A glutamine near the end of a helix stood out at this site on a pyrin domain-containing protein from Metatheria, its polar amide set beside a patch of leucines and isoleucine ringed by charged residues. The binder was a nanobody, numbered here sequentially along its chain, as is the target.

Target sequence: KSKTPVAMDQHLTSSLDELVEHELRKFKRKLYHIALKKCYKPIPWGKLEPAHCDDLAQMLVKYYGEKYALEVTLKVLKAIHQQDVADMLLKKIQQGESGLGLSLSP

Starting nanobody: QVQLVETGGGLVQAGGSLRLSCATSGFTVANYISGWYRQAPGKERELVASIITEELIAYADSVKGRFTISRDNAKNTISLEMNSLKPDDTAVYYCNIVSLFNGGVRNWGQGTQVTVSS

Predicted starting complex, target first:
Amino acid sequence: KSKTPVAMDQHLTSSLDELVEHELRKFKRKLYHIALKKCYKPIPWGKLEPAHCDDLAQMLVKYYGEKYALEVTLKVLKAIHQQDVADMLLKKIQQGESGLGLSLSP
Amino acid sequence: QVQLVETGGGLVQAGGSLRLSCATSGFTVANYISGWYRQAPGKERELVASIITEELIAYADSVKGRFTISRDNAKNTISLEMNSLKPDDTAVYYCNIVSLFNGGVRNWGQGTQVTVSS
Repeated sequence: KSKTPVAMDQHLTSSLDELVEHELRKFKRKLYHIALKKCYKPIPWGKLEPAHCDDLAQMLVKYYGEKYALEVTLKVLKAIHQQDVADMLLKKIQQGESGLGLSLSP
Repeated sequence: QVQLVETGGGLVQAGGSLRLSCATSGFTVANYISGWYRQAPGKERELVASIITEELIAYADSVKGRFTISRDNAKNTISLEMNSLKPDDTAVYYCNIVSLFNGGVRNWGQGTQVTVSS
């Protein structure tokens, strides 16, 4: 049975929605300071700080494209010790389904 | 077109090791999310391991610490090193890729049998 593909920003939004307020704040701070590949610029703090999860996800895709947005999101989640959220995100992308809440360790 | 061919399966005693390899052609493997799945008789196919970069890897709980997924971009291969094998690891193992470019299109290999005897 074929499924309509879920857009990358929707996958990212779902994962970021798993973070409570202080965790999302940590995500934004780490994202702002994370090392990026050449040719990419950081999202300005003035845009990051007030963003809700859906806006943040859209900015990630806009600034970095789908694959690198996913890579950066996973990297930041891991760095702020949200490995369970990162594992779920990668699993959902690999499988094309909603996550099952299973824990996958590093 | 895109092809994935799994090799390296076989019969092994419990506690033993196997290394599975997935030869890929028709695409640049580095541009995809790669994974290994397995399916035991009478069970649903389950994700074993997933890799997007060498630093961004996920494993099923049942294989953590025993299995290692890797990717060789120069050779266009995806590998699964399996150590401390258990009879419960007996299954057909499939490699898989996900194309983010085409809305998440997935491609599968034909599988390789792994049988772990007690």

All structures and outcomes below were computational predictions, and none was tested by experiment. The starting design met that glutamine, the target's Gln94, with its own Tyr37, Leu47, Ser50, Asn96, Val98 and Arg106. Each variant was built on the current lead and compared with it.

The first replacement was I52L in CDR2, where isoleucine had rested against the target's Leu70, Glu71 and Leu90. Introduced into this binder, it was a predicted improvement for binding and became the lead. Leucine kept only Leu70 and Glu71, so added contact did not explain the gain. Branching farther from the backbone may have given a better fit.

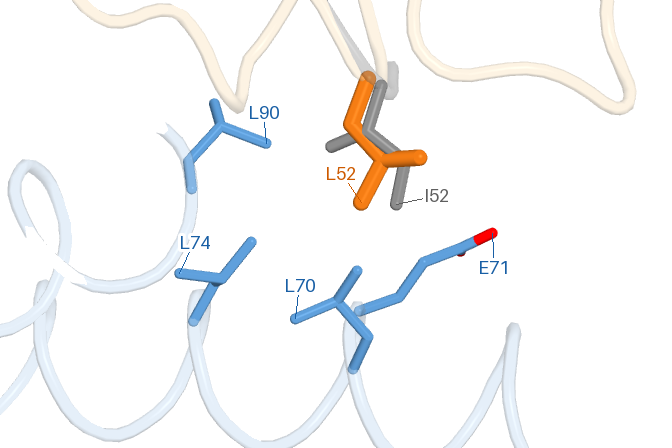
I52L beside target Leu70, Glu71, Leu74 and Leu90, with the old side chain gray, the new one orange and the target's residues blue. Only one of the repeated predictions is pictured each time, with dashes for its possible hydrogen bonds; the text counts only contacts that most of the models share.

L52V shortened that leucine, which lay on the target's Leu70 and Glu71. Compared with the current lead, it was predicted to reduce affinity. Valine touched only Leu90 and the nanobody shifted, perhaps because the side chain could no longer reach its former partners.

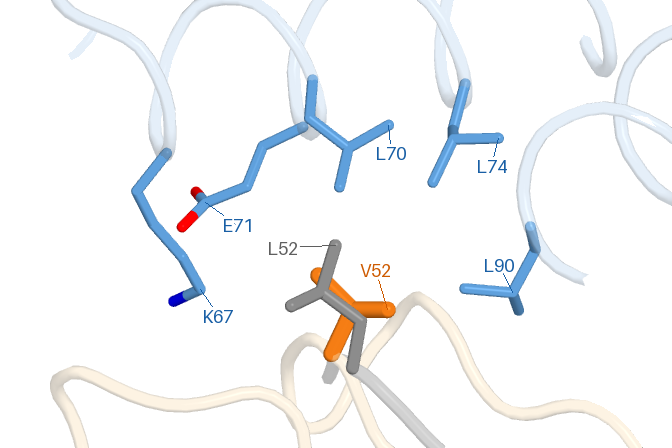
L52V with target Lys67, Leu70, Glu71, Leu74 and Leu90.

I33N put an amide in CDR1, where isoleucine contacted the target's Leu90, Ile93 and Gln94. It appeared severely detrimental to predicted binding, and no reliable bound arrangement emerged. A polar group probably could not offset the cost of shedding water against this largely oily patch.

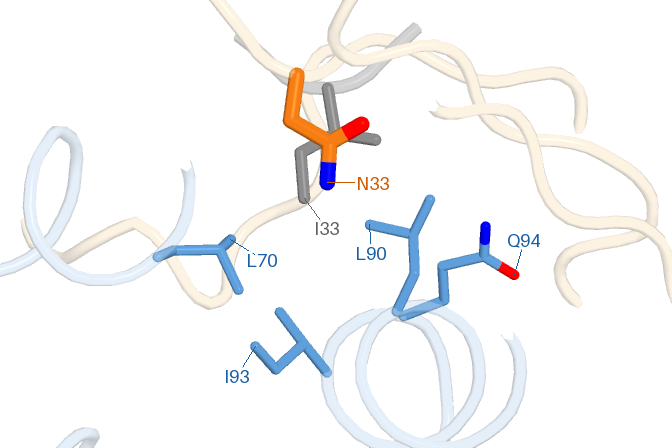
I33N with target Leu70, Leu90, Ile93 and Gln94.

In T53N/R106T, the binder's Thr53 had only grazed the target's Glu71, while its Arg106 had hydrogen-bonded to the backbone of Ile93 and Gln94 and touched Gly96. With this pair, the complex was expected to be less stable. Asn53 remained marginal, and Thr106 lay against the target's Glu97 and Ser98 without those bonds. Neither replacement could be blamed alone.

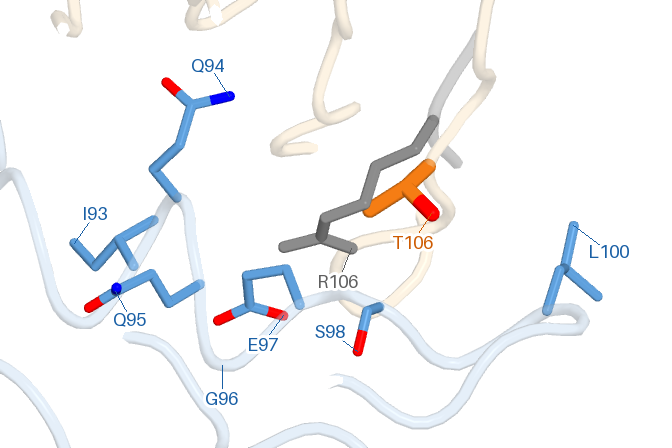
R106T with target Ile93 through Ser98 and target Leu100.

I33V removed one carbon from the side chain facing the target's Leu90, Ile93 and Gln94. The change was predicted to be neutral, and the lead stayed as it was. Valine retained all three partners, suggesting that a smaller side chain sufficed if it was hydrophobic.

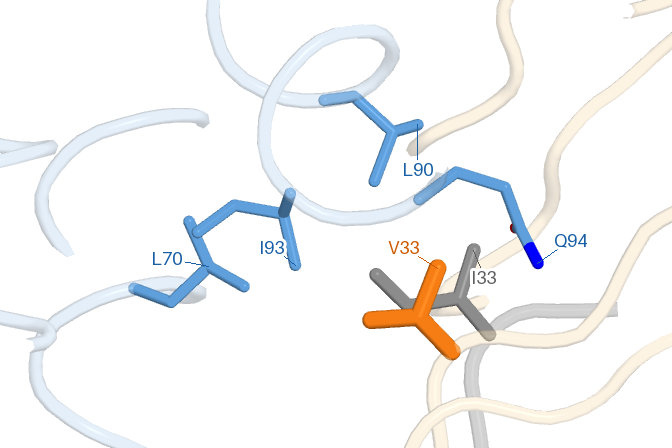
I33V with target Leu70, Leu90, Ile93 and Gln94.

F101Y/G104R altered two CDR3 residues that had no lasting contact with the target. The pair was predicted to enhance affinity and was carried forward. Tyr101 settled against the target's Lys67, while Arg104 formed a salt bridge with Glu66 and a hydrogen bond to the Val6 backbone. Polar groups plausibly suited this charged rim, though their separate shares were unknown.

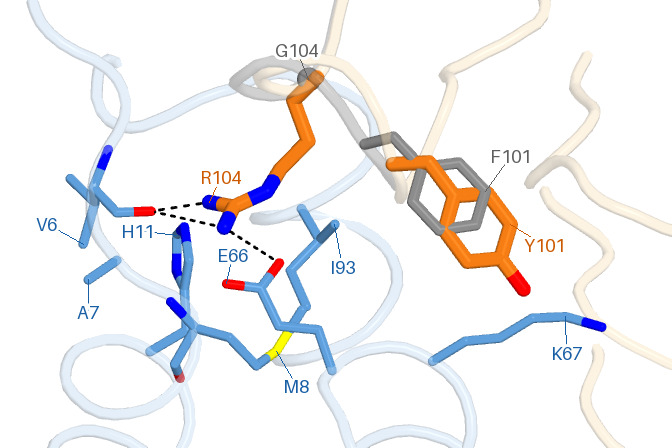
F101Y/G104R with target Val6, Met8, Glu66 and Lys67.

G35P/L52I replaced a CDR1 glycine that skimmed the target's Gln94 and the leucine on its Leu70 and Glu71. The combination appeared highly detrimental to modelled binding. The nanobody moved, Pro35 made no steady contact, Ile52 met Leu90 and Gln94, and the binder's Tyr37 lost its hydrogen bond to the Gln94 backbone. Isoleucine had already fared less well here, and proline may also have distorted its strand.

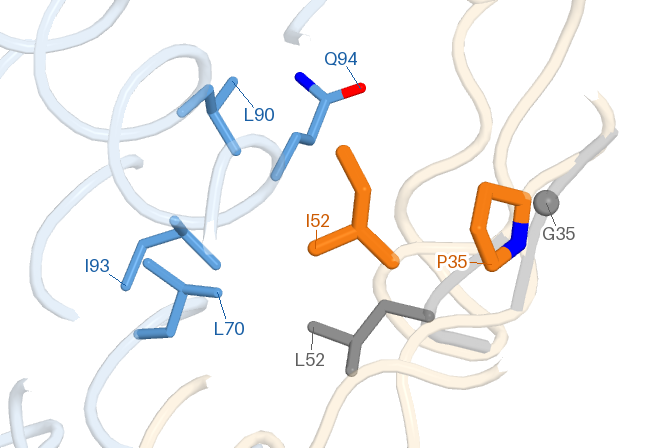
G35P/L52I with target Leu70, Leu90, Ile93 and Gln94, the old binder laid onto the new pose.

I33L exchanged the isoleucine on the target's Leu90, Ile93 and Gln94 for its isomer. The complex was computed to be more stable, making this the new lead. Leucine had the same partners, while the binder's Ala58 gained contact with Leu90 and its Arg104 with Pro5. The different shape may have let the surfaces settle more closely.

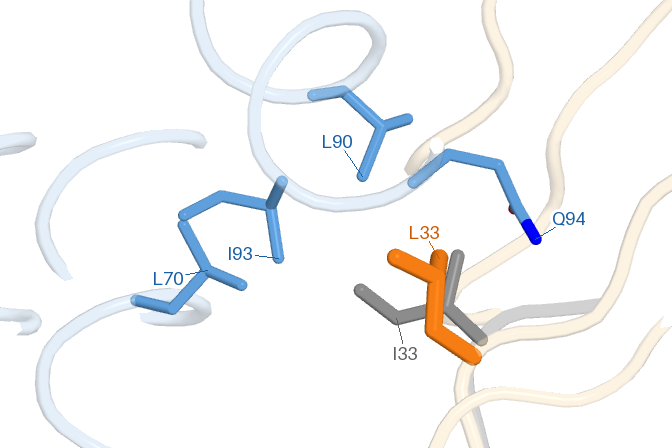
I33L with target Leu70, Leu90, Ile93 and Gln94.

L52F brought an aromatic ring to the position touching the target's Leu70 and Glu71. It was a predicted setback for binding. Phenylalanine kept both partners and added Lys67, Leu74 and Leu90, so broader contact did not mean a better design. The rigid ring may have been too bulky.

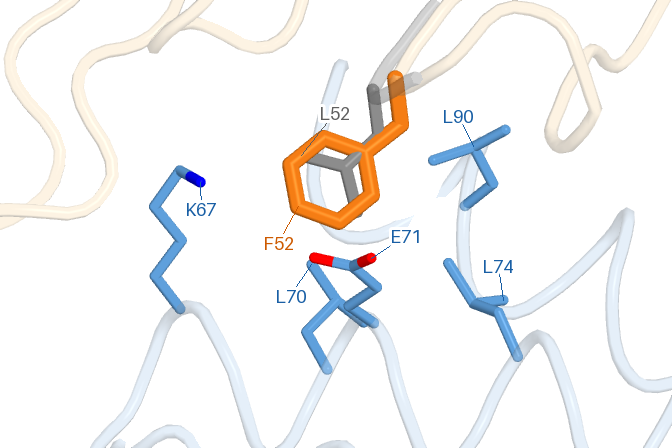
L52F with target Lys67, Leu70, Glu71, Leu74 and Leu90.

L100A trimmed a CDR3 leucine that leaned on the target's Lys67 and Leu70. Relative to the lead, it was predicted to lower affinity. Alanine had no steady partner, and the binder's Arg104 lost its salt bridge to Glu66. Leucine had probably both covered nonpolar surface and steadied the loop.

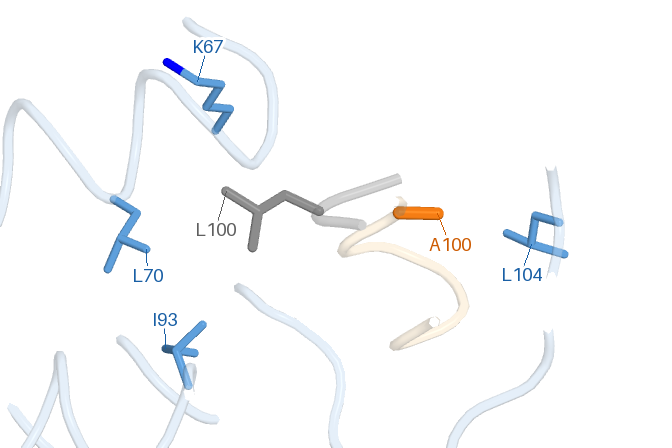
L100A with target Lys67, Leu70, Ile93 and Leu104.

S34D/N96H changed two binder residues near the target's Gln94, a serine that brushed it and an asparagine hydrogen-bonded to it. The pair appeared detrimental to predicted binding. Asp34 still only brushed the glutamine and His96 kept a hydrogen bond, so the contacts left the decline unexplained.

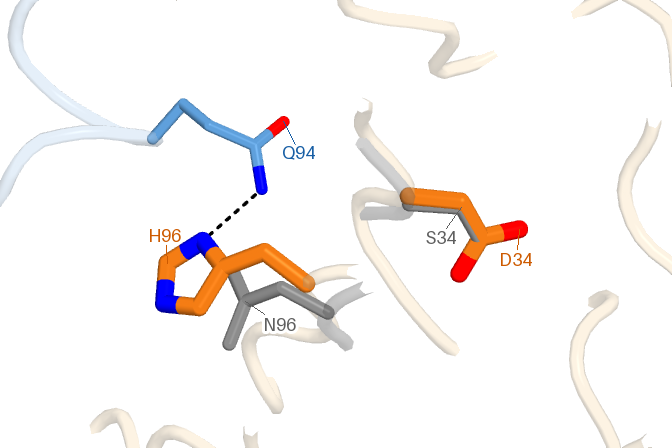
S34D/N96H with target Gln94.

I57A/G103L involved a CDR2 isoleucine in faint contact with the target's Asp87 and Leu90, and a CDR3 glycine just reaching its Pro5. With both replacements, the complex was expected to be more stable, and they were kept. Ala57 stayed peripheral, but Leu103 nestled against the target's Ala7, Met8 and Ile93. The binder's Ala30 and Asn31 gained hydrogen bonds to Lys67, while its Arg104 lost the bonds to Val6 and Glu66. New hydrophobic burial was a plausible reason, although G103L was never tried alone.

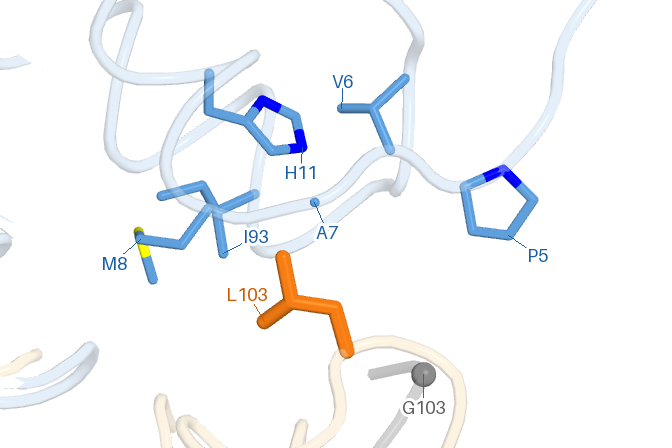
G103L with target Pro5, Val6, Ala7, Met8, His11 and Ile93.

S50D/L52F replaced the serine hydrogen-bonded to the target's Gln94 and the leucine on its Leu70 and Glu71. This was a large predicted setback. Asp50 touched Leu90 and Gln94 without the hydrogen bond, Phe52 spread onto Lys67 and Leu74, and the binder's Leu56 lost Glu71 and Lys75. L52F alone had been unfavorable in an earlier lead, and burying a charge probably added to the cost.

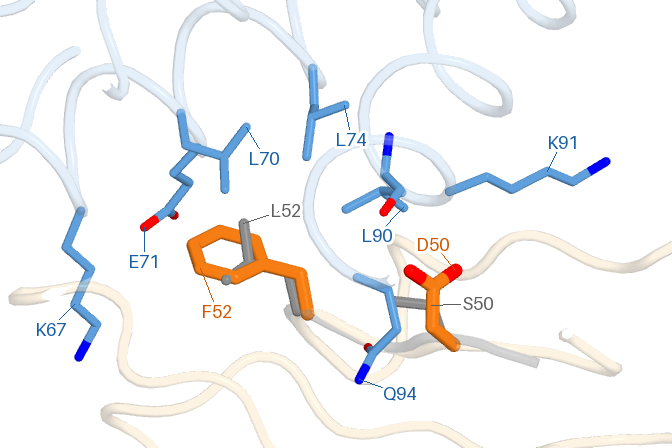
S50D/L52F with target Lys67, Leu70, Glu71, Leu74, Leu90 and Gln94.

L56F/A58E enlarged two CDR2 residues, a leucine on the target's Glu71, Leu74 and Lys75 and an alanine on its Asp87, Leu90 and Lys91. The pair was predicted to reduce affinity. Phe56 traded Glu71 for Lys78, and Glu58 lost Lys91 while remaining beside the like-charged Asp87. The binder's Glu55 gained a salt bridge to Lys78, but backbone hydrogen bonds from Glu55 to Lys78 and from Tyr59 to Lys91 disappeared. Bulk or charge repulsion may have displaced this stretch.

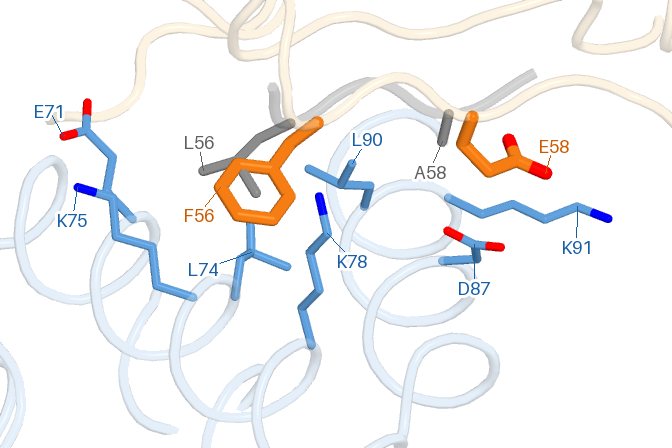
L56F/A58E with target Glu71, Leu74, Lys75, Lys78, Asp87, Leu90 and Lys91.

S34A/R106S removed the serine at the edge of the target's Gln94 and the arginine bonded to the Ile93 and Gln94 backbone. It appeared inconsequential for predicted binding and was not adopted. Ala34 remained marginal, Ser106 had no stable contact, and the binder's Tyr37 picked up Gln95. Either the arginine's bonds mattered little or alanine offset their loss.

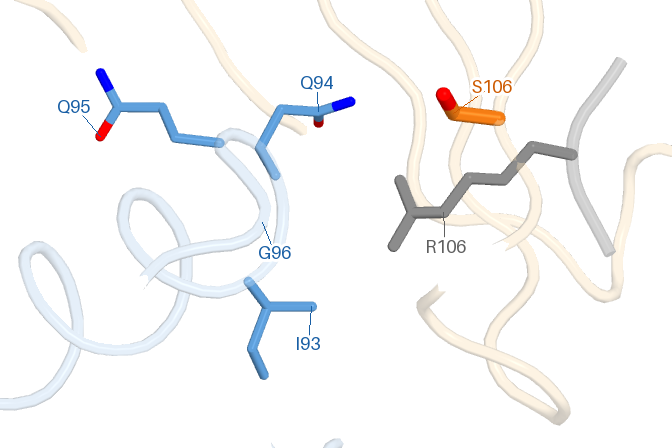
R106S with target Ile93, Gln94, Gln95 and Gly96.

T53F/A58W placed aromatics where threonine had grazed the target's Glu71 and alanine had sat against its Asp87, Leu90 and Lys91. The complex was computed to be far less stable. Phe53 reached Lys67 and Glu71, but Trp58 lost Leu90, and the backbone hydrogen bonds of the binder's Glu55 and Tyr59 vanished again. Both variants that enlarged Ala58 lost these bonds, hinting at limited room, though each carried another replacement.

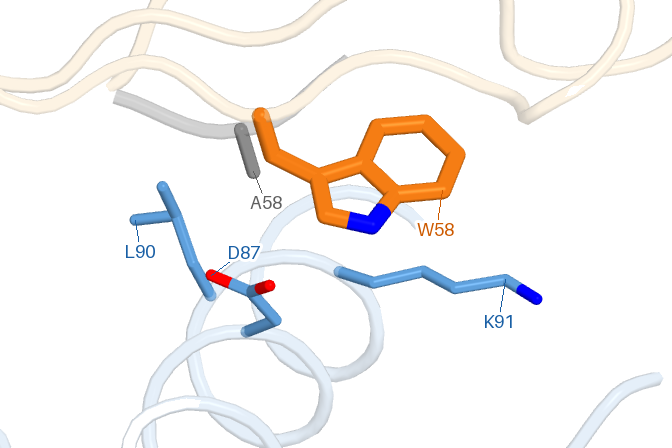
A58W with target Asp87, Leu90 and Lys91.

N96T/R106S changed the asparagine hydrogen-bonded to the target's Gln94 and the arginine bonded to the Ile93 and Gln94 backbone. The pair was a predicted setback. Thr96 kept a hydrogen bond and the binder's Gly35 gained one to Gln94, but Ser106 had no steady partner and Tyr37 stopped packing against the glutamine. Since R106S had been tolerated alongside S34A, threonine may have fitted poorly, or alanine's compensation may have been missing.

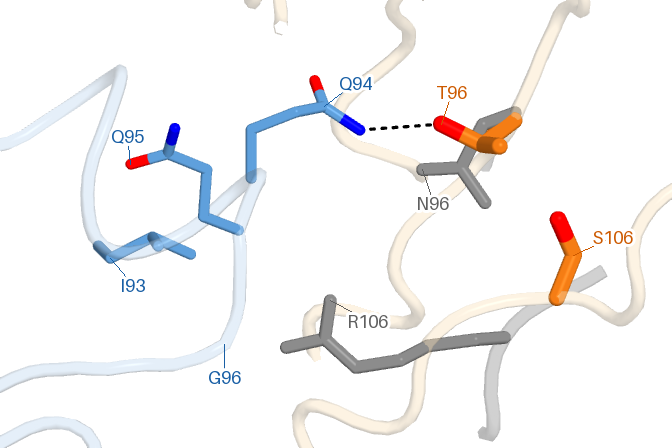
N96T/R106S with target Ile93, Gln94, Gln95 and Gly96.

V29L/S34A altered a CDR1 valine with no lasting target contact and the serine that skimmed the target's Gln94. Compared with the current lead, it was predicted to enhance affinity and was retained. Neither residue gained a partner. Elsewhere, the binder's Arg45 reached the target's Ser105 and its Tyr101 reached Glu66, while its Asn31 lost the bond to Lys67. The benefit was probably indirect, perhaps through packing within the nanobody.

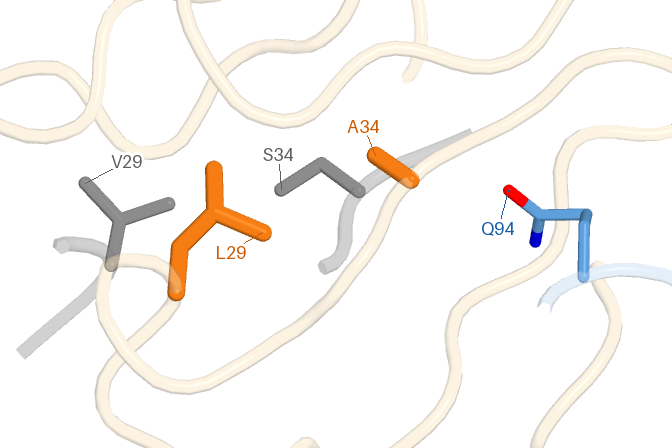
V29L/S34A with target Gln94.

That variant was the best overall, carrying V29L/I33L/S34A/I52L/I57A/F101Y/G103L/G104R. It was predicted to bind far better than the starting design, with a confidently modelled interface.

Final nanobody: QVQLVETGGGLVQAGGSLRLSCATSGFTLANYLAGWYRQAPGKERELVASILTEELAAYADSVKGRFTISRDNAKNTISLEMNSLKPDDTAVYYCNIVSLYNLRVRNWGQGTQVTVSS

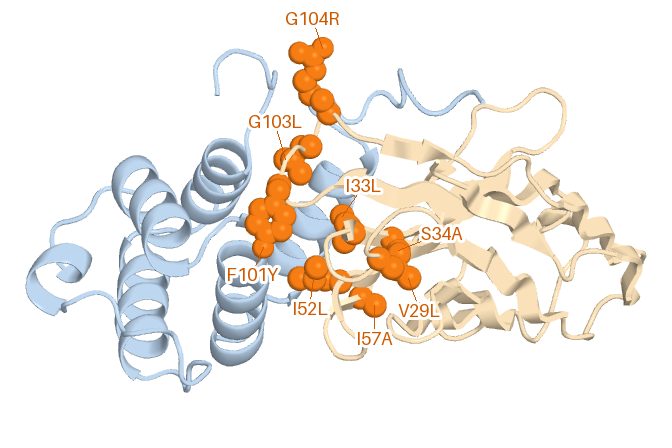
The final complex, with the target pale blue, the binder pale orange and the side chains that differ from the start as orange spheres.

Taken together, the predictions favored surrounding the target's Gln94 with uncharged hydrogen-bonding partners, namely the binder's Ser50 and Asn96, with Tyr37 bonding to its backbone and Leu47 and Val98 packed alongside. They favored medium-sized aliphatic side chains on the neighboring surface: Leu33 on the target's Leu90 and Ile93, Leu52 on Leu70 and Glu71, and Leu100 on Lys67. On the evidence of paired replacements, they also favored Leu56 on Leu74, a small residue at binder position 58, Leu103 against Ala7, Met8 and Ile93, and Tyr101 with Arg104 at the rim. The binder's Arg106 was less clearly needed.

The predictions argued against asparagine at binder position 33, smaller, beta-branched or aromatic residues at 52, and shortening Leu100. With less certainty, they disfavored aspartate at 34 or 50, proline at 35, histidine or threonine at 96, and added bulk at 53, 56 and 58. Throughout, a close fit seemed to count for more than touching additional target residues.